Editing a minibinder against a bacterial dehydrogenase domain protein

The target was a bacterial UDP-glucose/GDP-mannose dehydrogenase C-terminal domain-containing protein.

Target sequence: MILSGRRINDGMGAYVAGQLVKQMIKQCIQVQAARVLLMGLTFKENCPDLRNTRVVDIIHELADFNVTVDVFDPHADKDEALLAYGIQPLDQPEEGVYDAVILAVCHREFHDLGIARIRSWGKAEHVLYDLKYMLGNGDADLRL

Starting binder sequence: DREEREEALDEFLDAYFMYRYTGDPKYAEEAQEALEQLTEEDFKDFKGLQYFANEFKADVEEDLNN

A model of the two together, with the target as the first chain:
Amino acid sequence: MILSGRRINDGMGAYVAGQLVKQMIKQCIQVQAARVLLMGLTFKENCPDLRNTRVVDIIHELADFNVTVDVFDPHADKDEALLAYGIQPLDQPEEGVYDAVILAVCHREFHDLGIARIRSWGKAEHVLYDLKYMLGNGDADLRL
Amino acid sequence: DREEREEALDEFLDAYFMYRYTGDPKYAEEAQEALEQLTEEDFKDFKGLQYFANEFKADVEEDLNN
């Protein structure tokens, strides 16, 4: 699929997905049929607002790479997420199963978890991608 | 040696993603040139690289037919 003529702001999802895939390949992580945990669905941190969230663009682009995305956002109403986007956020991520973890929204709950807990959801080899600079320098494998 | 292999990988994937994003055939040309620099060992060592090479070739073929 080719994204013709889109502005860079409208293409942020494609950029994020591409950078993730590239890093996964470099770390020798199989991209096809990979599982990715996306932390955050809401429009902004500490808020339940799902309207106009750009995070869903990341999900759609990863699906084009045959990647499965699970969403974890304690602020996202499950009925609203399903109705608006066809997304069913997890109650709790499973430990050790993800090929990548993306920090897409900087909820207080995520900050309070800390990097060790967040990485515990990843497989032995995984990519941690910090889109919002929630973590310190050098803590994640990728930053936006 | 590792650094050189990752550069060839980056060149292919960056060009292919730009082609995918823009539709500009100059990126398909760049991706094809970079793809030719990748070796059988690169395809063996970088999991999933073959999938993207196949997707690139399919995208080019589709565009030529449209």

All structures and binding outcomes here were computed, and none was measured.

1. The first variant was R20N/K47T. Binder R20, in helix 1, lay against target F65 and shared a backbone hydrogen bond with target L3, while binder K47, in helix 4, touched target C28 and Q30. Predicted engagement of the target waned, so the starting design remained the current lead. The variant could not be placed reliably. Shorter side chains may have reached the target less well, but neither edit could be blamed alone.

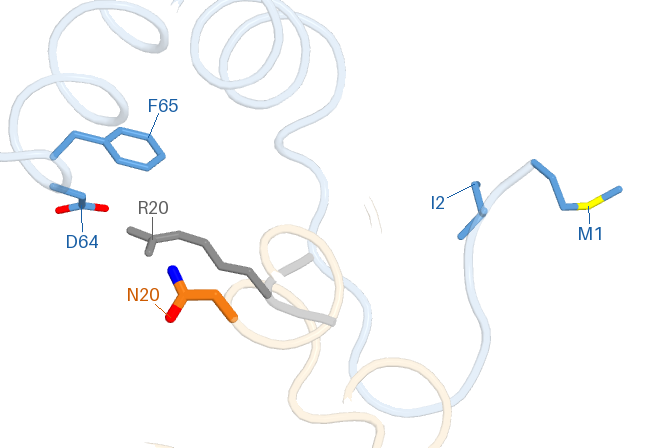
R20N with target M1, I2, D64 and F65, showing the old side chain in gray, the new one in orange and target residues in blue. Each close-up shows one of several predicted models, with close polar atoms joined by dashes; some don't hold up in repeat predictions, and the text doesn't count them.

2. E6L/L13V/Y21Q changed helix 1, where binder E6 grazed target K26, binder L13 rested on target K22 and I25, and binder Y21 met target L3, G11 and A14. Assessed computationally, the variant fell far below the current lead. No dependable binding arrangement emerged, leaving the cause unresolved among the three edits.

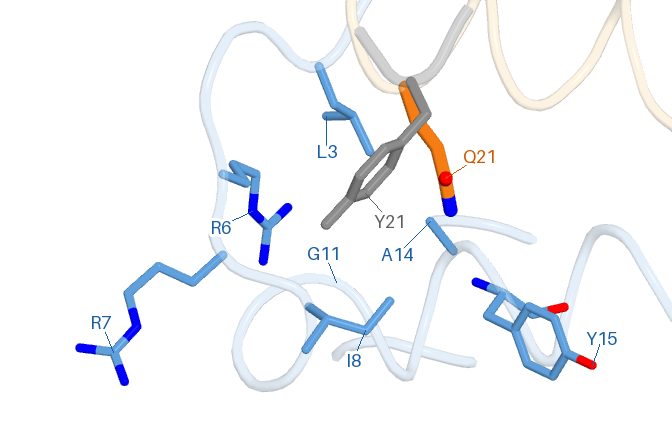
Y21Q, with the variant laid onto the earlier design's pose, near target L3, G11 and A14.

3. R20Q altered only the binder arginine beside target L3 and F65. Introducing it lowered predicted binding relative to the current lead, and the binder's position became uncertain. Glutamine offers the same backbone groups for hydrogen bonding, so the loss probably reflected arginine's greater length or positive charge.

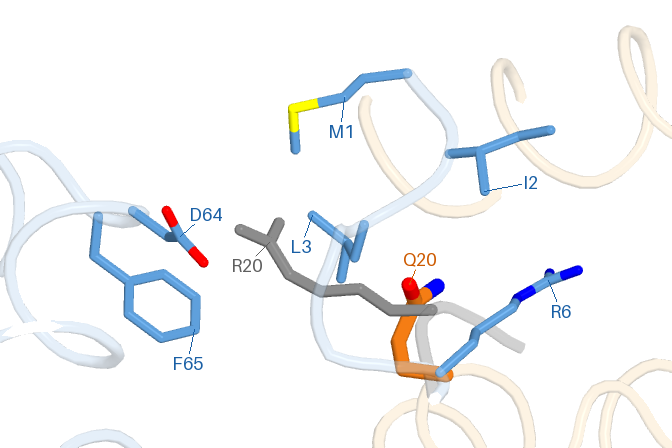
R20Q with target L3, R6, D64 and F65.

4. D14Y replaced a binder aspartate in helix 1 that formed a salt bridge with target K22. As I read the prediction, this was a large loss for binding against the current lead. No trustworthy complex was obtained, but a bulky, neutral ring was presumably a poor substitute for a carboxylate paired with lysine.

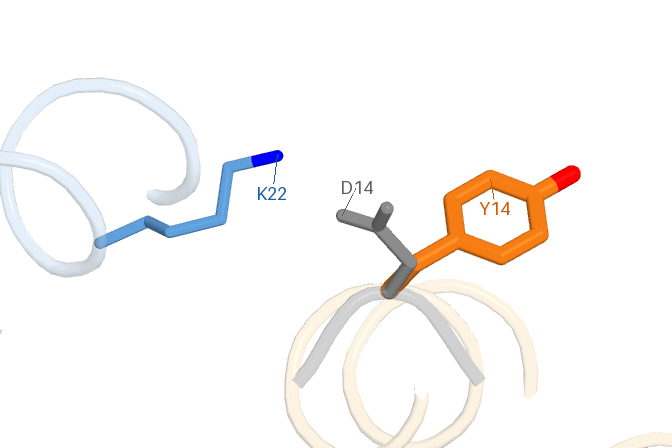
D14Y, with the variant overlaid on the earlier design's pose, beside target K22.

5. L13V/E55K edited the binder leucine on target K22 and I25, along with a helix 4 glutamate that had no lasting target contact. By the model's reckoning, the variant was a stronger binder than the current lead, and both edits were carried forward. Binder V13 sat against target G18 and K22, and binder K55 reached target F65. Elsewhere, binder D14, F17 and R20 gained, respectively, a hydrogen bond to target Q19, contact with target A17 and a salt bridge with target E61. Binder Y19 left target I2, and binder Y51 lost its hydrogen bond to target N66. Valine may have let helix 1 settle differently, or lysine may have suited the acidic neighborhood of target F65.

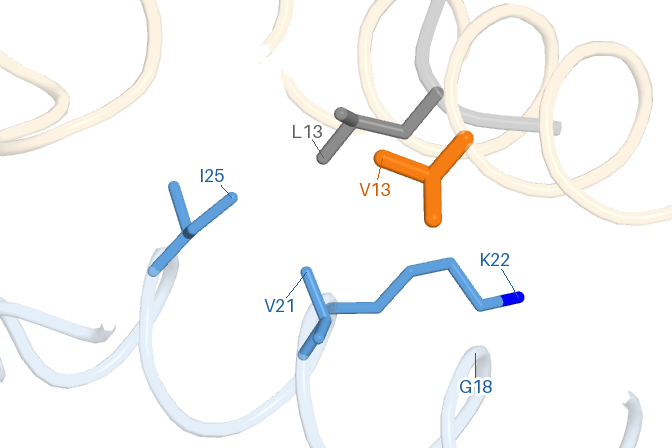
L13V with target G18, V21, K22 and I25.

6. Next came F17Y/Y21R/K47M. Binder F17, in helix 1, covered target A17, G18, V21, E61 and F65. Binder Y21 touched target R6, I8, G11 and A14, with a hydrogen bond to the target I8 backbone, and binder K47 met target Q30. Carrying these edits, the binder was greatly impaired in predicted binding relative to the current lead. Its placement was unreliable, though burying a new hydroxyl at binder position 17 was one possible cost.

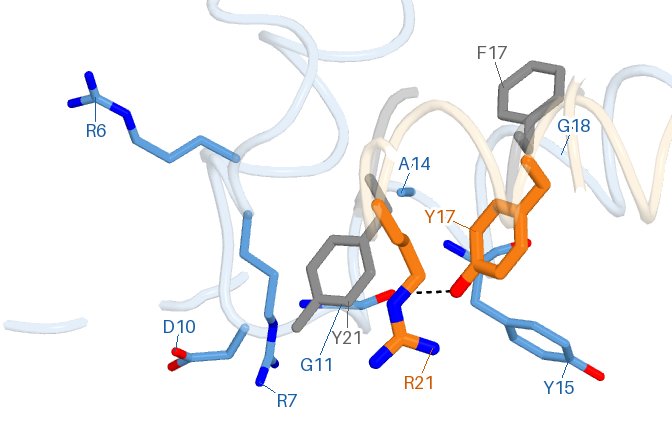
Y21R and F17Y with target R6, D10, G11, A14 and G18.

7. R2K/F17Y/Y21K changed the same two aromatic residues, plus binder R2 in helix 1, which only brushed target K26. Modelled engagement waned sharply compared with the current lead, again without a credible bound structure. F17Y was common to this variant and the previous one, but both also put a positive charge at binder position 21, near target R6, so either feature could have contributed.

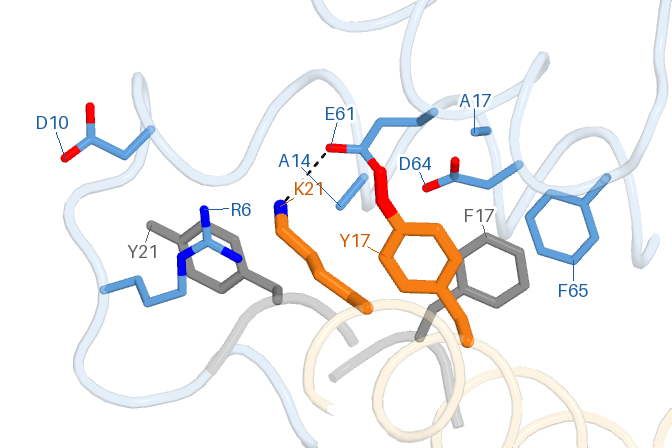
F17Y and Y21K with target R6, A14, A17, E61 and F65.

8. In R2K/D14F/F46M, the edit near target K26 accompanied two others. Binder D14 had bonded to target Q19 and K22, and binder F46, in a loop, had leaned on target I25. On assessment, the variant was predicted to underperform the current lead by a wide margin. Binder M46 still touched target I25, but binder K2 and F14 held no stable contacts. Binder Y21 also left target A14, although binder Y16 and Y51 gained contacts with target F65. Given the D14Y result, the missing salt bridge was the likeliest cause.

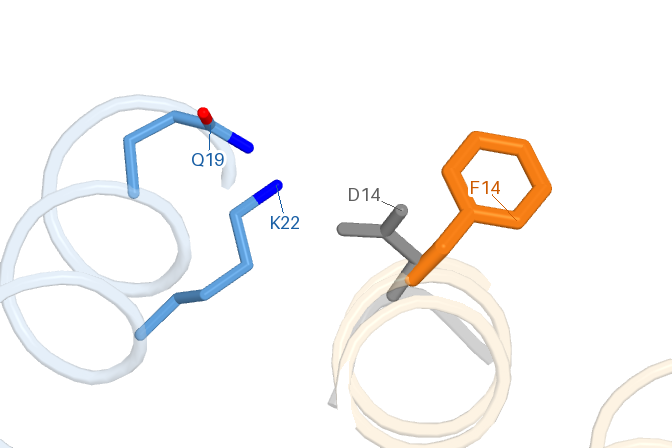
D14F with target Q19 and K22.

9. D14W/R20K/K55V replaced that aspartate again, together with binder R20, which formed salt bridges with target E61 and D64, and binder K55, which shared target F65 with that arginine. Introducing these edits lowered computed binding far below that of the current lead. The new contacts could not be established. Losing the aspartate may have been enough, so little could be learned about the other two edits.

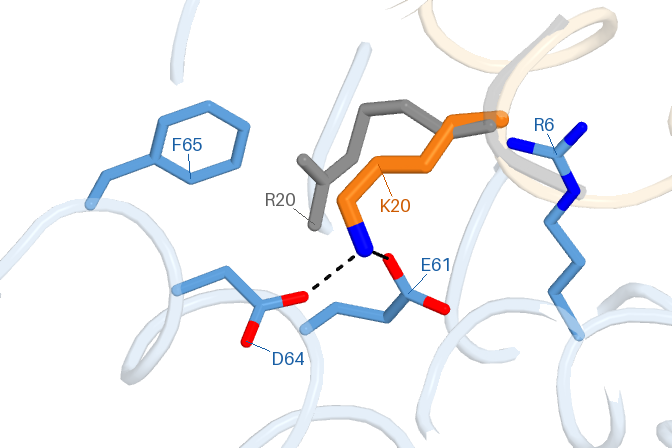
R20K with target R6, E61, D64 and F65.

10. L9I exchanged a helix 1 leucine, which lay on target I25 and K26, for its isomer. The way I saw the prediction, this was a gain for binding, and the variant became the current lead. Binder I9 touched target I25, while binder D14 lost its hydrogen bond to target Q19. These contacts did not explain the gain.

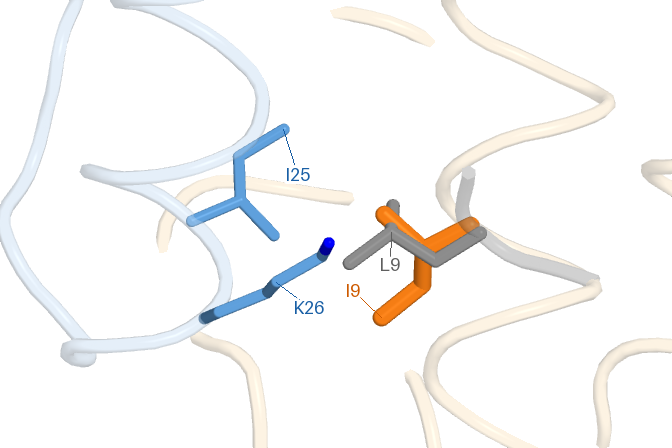
L9I with target I25 and K26.

11. F52V shrank a helix 4 side chain that faced the hydrophobic patch of target V21, I25, V31 and F65. The model rated this a much stronger binder than the current lead, and the edit was kept. Binder V52 touched the same patch, while binder Y16 gained contact with target F65, and binder K47 met target C28 and hydrogen-bonded through its backbone to target Q30. The ring had perhaps been too bulky, and valine may have let neighboring residues approach while keeping the site nonpolar.

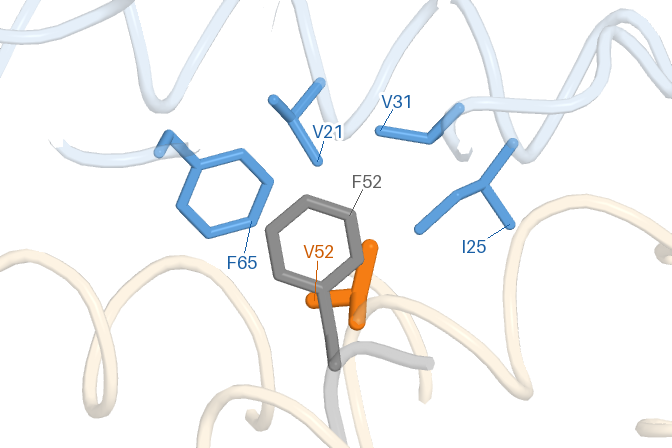
F52V with target V21, I25, V31 and F65.

12. E6H/V52T/K55R edited that valine, along with binder E6 on target K26 and binder K55 on target F65. With these edits, the binder was about unchanged in predicted binding, and the current lead stayed. Binder H6 kept its partner, and binder T52 retained target I25 and F65 but lost target V21 and V31. Binder R55 added hydrogen bonds to the backbone of target D64 and F65, and binder F46 reached target C28. These additions may have offset a polar threonine in a hydrophobic site.

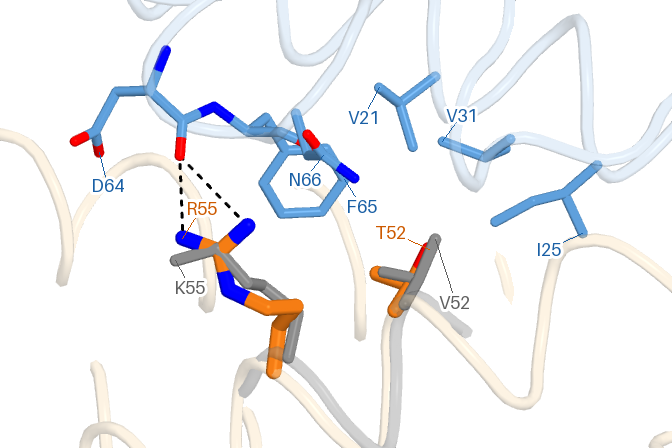
V52T and K55R with target V21, I25, V31, D64 and F65.

13. Y21Q alone replaced the binder tyrosine, which by then lay against target R6, D10, G11 and A14. Predicted engagement persisted at about the level of the current lead, and the edit was not adopted. Binder Q21 kept only target A14, suggesting that the ring's wider contacts added little in this design.

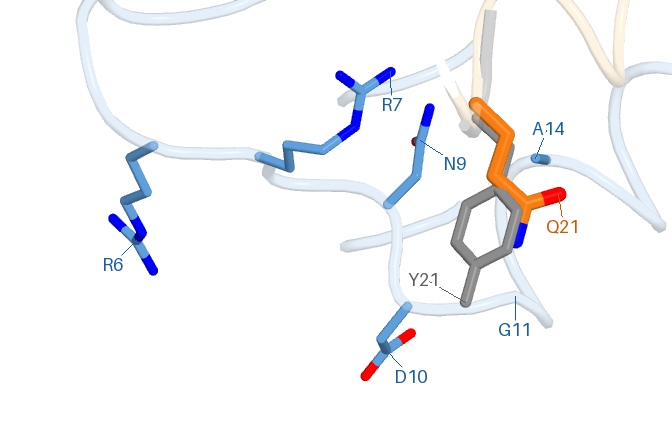
Y21Q with target R6, D10, G11 and A14.

14. G48V/K55F changed helix 4, where binder G48 skimmed target I25, I29, Q30 and V31, and binder K55 rested on target F65. As assessed by the model, the variant underperformed the current lead. Binder V48 pressed against target I25, C28 and V31, and binder F55 stayed on target F65. However, binder K47 lost its hold on target C28 and Q30, and binder D14 lost packing against target K22. Added bulk at either edited position may have shifted the binder.

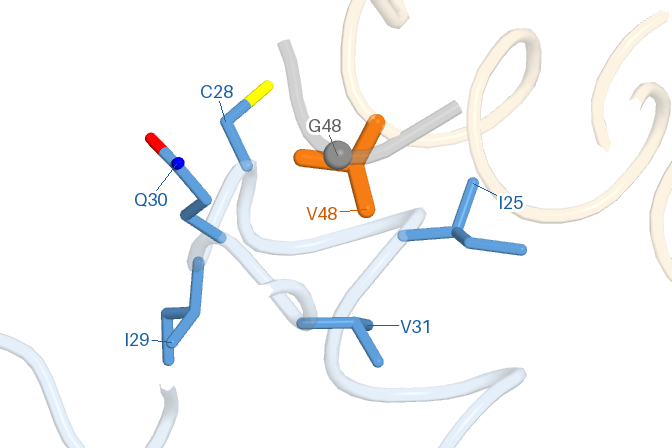
G48V with target I25, C28, I29, Q30 and V31.

15. Y21Q/F46N/G48A edited the binder tyrosine near target A14, the loop phenylalanine on target I25 and K26, and the same helix 4 glycine. Introducing the three raised predicted binding, and all entered the current lead. Binder Q21 made only glancing contacts. Binder N46 hydrogen-bonded to the target I25 backbone and touched target C28, while binder A48 fitted against target I25 and Q30. Binder K55 gained a hydrogen bond to the target D64 backbone. The loop's new bond or alanine's small, helix-favoring side chain may have helped, though neither was isolated. Binder K47 and D14 lost the same contacts as in the previous variant, so those losses alone probably did not explain that setback.

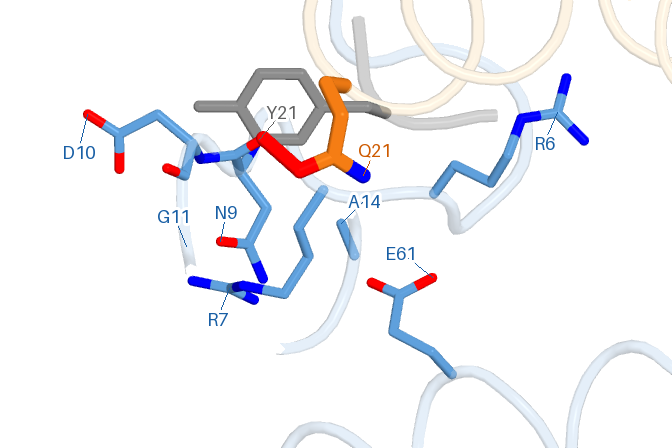
Y21Q with target R7, N9, D10 and A14.

16. E62A removed a helix 4 carboxylate that had no consistent partner on the target. To my eye, the prediction made this a non-event for binding, and the current lead was retained. Binder A62 found no partner either, as expected of a position outside the interface.

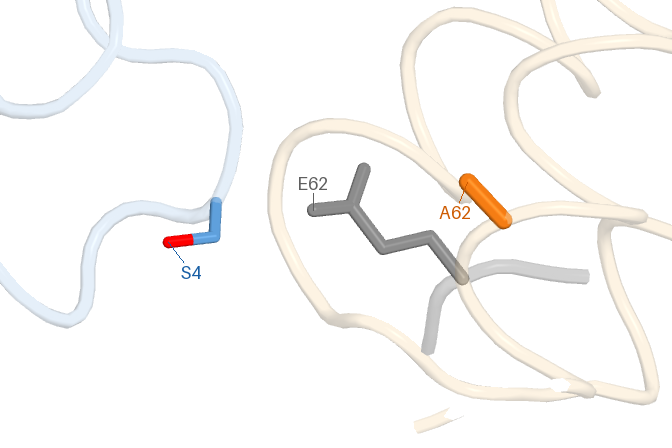
E62A with target S4.

17. D59K reversed the charge of a helix 4 aspartate lying near the similarly charged target D64. By the model's estimate, the variant was about as good a binder as the current lead, which it did not replace. Binder K59 formed no lasting contact, so any repulsion it relieved had probably been weak.

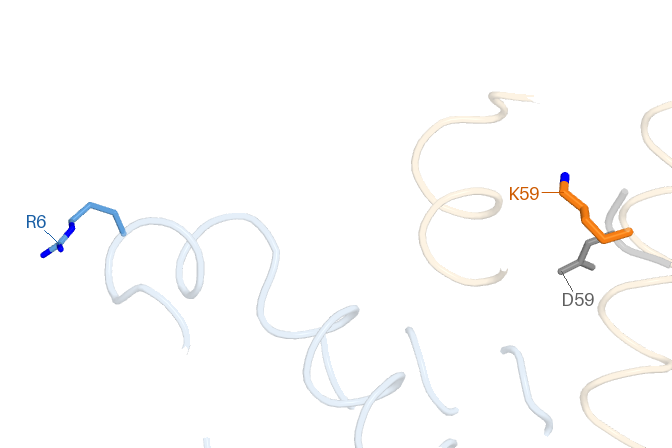
D59K with target R6.

18. Y16I/F17L/R20Y changed three helix 1 residues around target F65. Binder F17 also touched target A17 and G18, and binder R20 paired with target E61 and D64. Carrying these edits, the binder was impaired in modelled binding relative to the current lead. All three new residues touched target F65, but binder L17 lost target A17 and G18, and binder Y20 lay on target D64 with no salt bridges. Helix 4 contacts shifted too, with binder Y51 leaving target F65 and binder V52 leaving target V21. Lost charge pairing and reduced packing were both plausible causes.

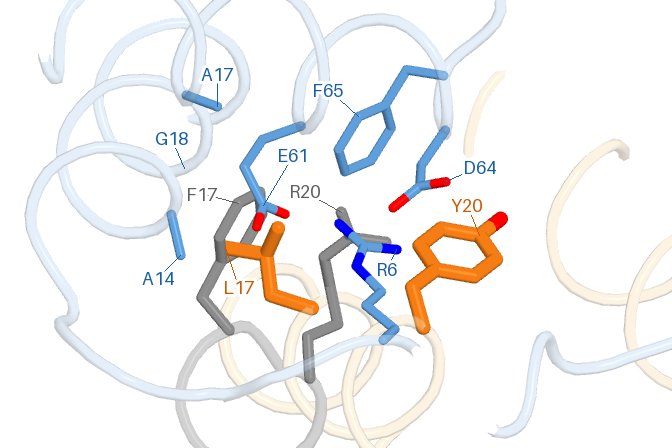
F17L and R20Y with target A17, G18, E61, D64 and F65.

19. E62Q put an amide in place of the helix 4 glutamate that lacked a stable target contact. Computed engagement persisted essentially unchanged, and the current lead stood. Binder Q62 also made no regular contact, suggesting, as E62A had, that charge there mattered little.

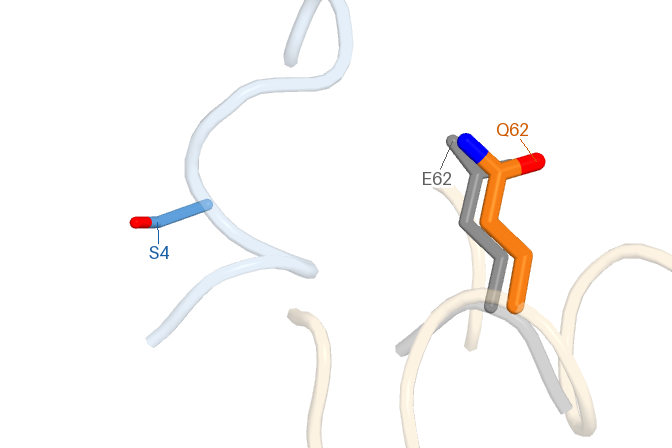
E62Q with target S4.

The best design overall was variant 15, which carried L9I/L13V/Y21Q/F46N/G48A/F52V/E55K relative to the start. It was predicted to bind far better than the starting design, and its interface was modelled with confidence.

Final binder sequence: DREEREEAIDEFVDAYFMYRQTGDPKYAEEAQEALEQLTEEDFKDNKALQYVANKFKADVEEDLNN

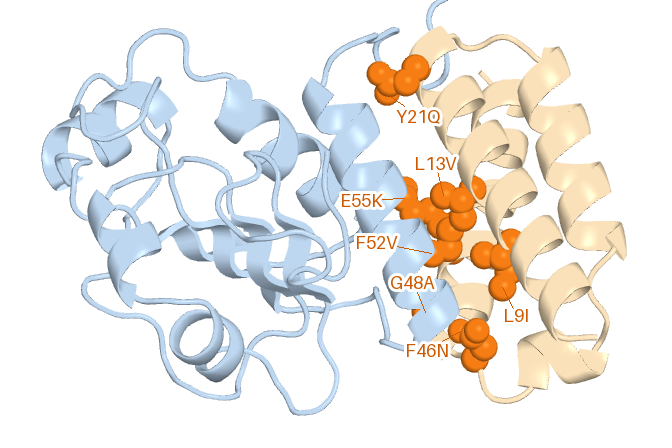
The whole final complex, with the target in pale blue, the binder in pale orange and side chains that differ from the start as orange spheres.

Taken together, the predictions favored compact nonpolar side chains over target G18, V21, I25 and V31. Valine at binder position 52 and isoleucine at 9 each helped as single edits, while valine at 13 and alanine at 48 arrived in successful combinations. Binder Y16, F17 and Y51 surrounded target F65 with aromatic rings, and binder N46 offered an amide to the target backbone. Around this core, the predictions favored complementary charges: acidic binder D10 and D14 facing target K26 and K22, and basic binder R20 and K55 facing the acidic patch of target E61 and D64.

The edits tried at binder positions 59 and 62 made little predicted difference, as did glutamine alone at 21. The predictions argued most clearly against an aromatic ring at binder position 14, phenylalanine at 52 and the loss of arginine at 20. On the weaker evidence of combined edits, they also favored keeping phenylalanine at binder position 17, avoiding positive charge at 21 and going no larger than alanine at 48.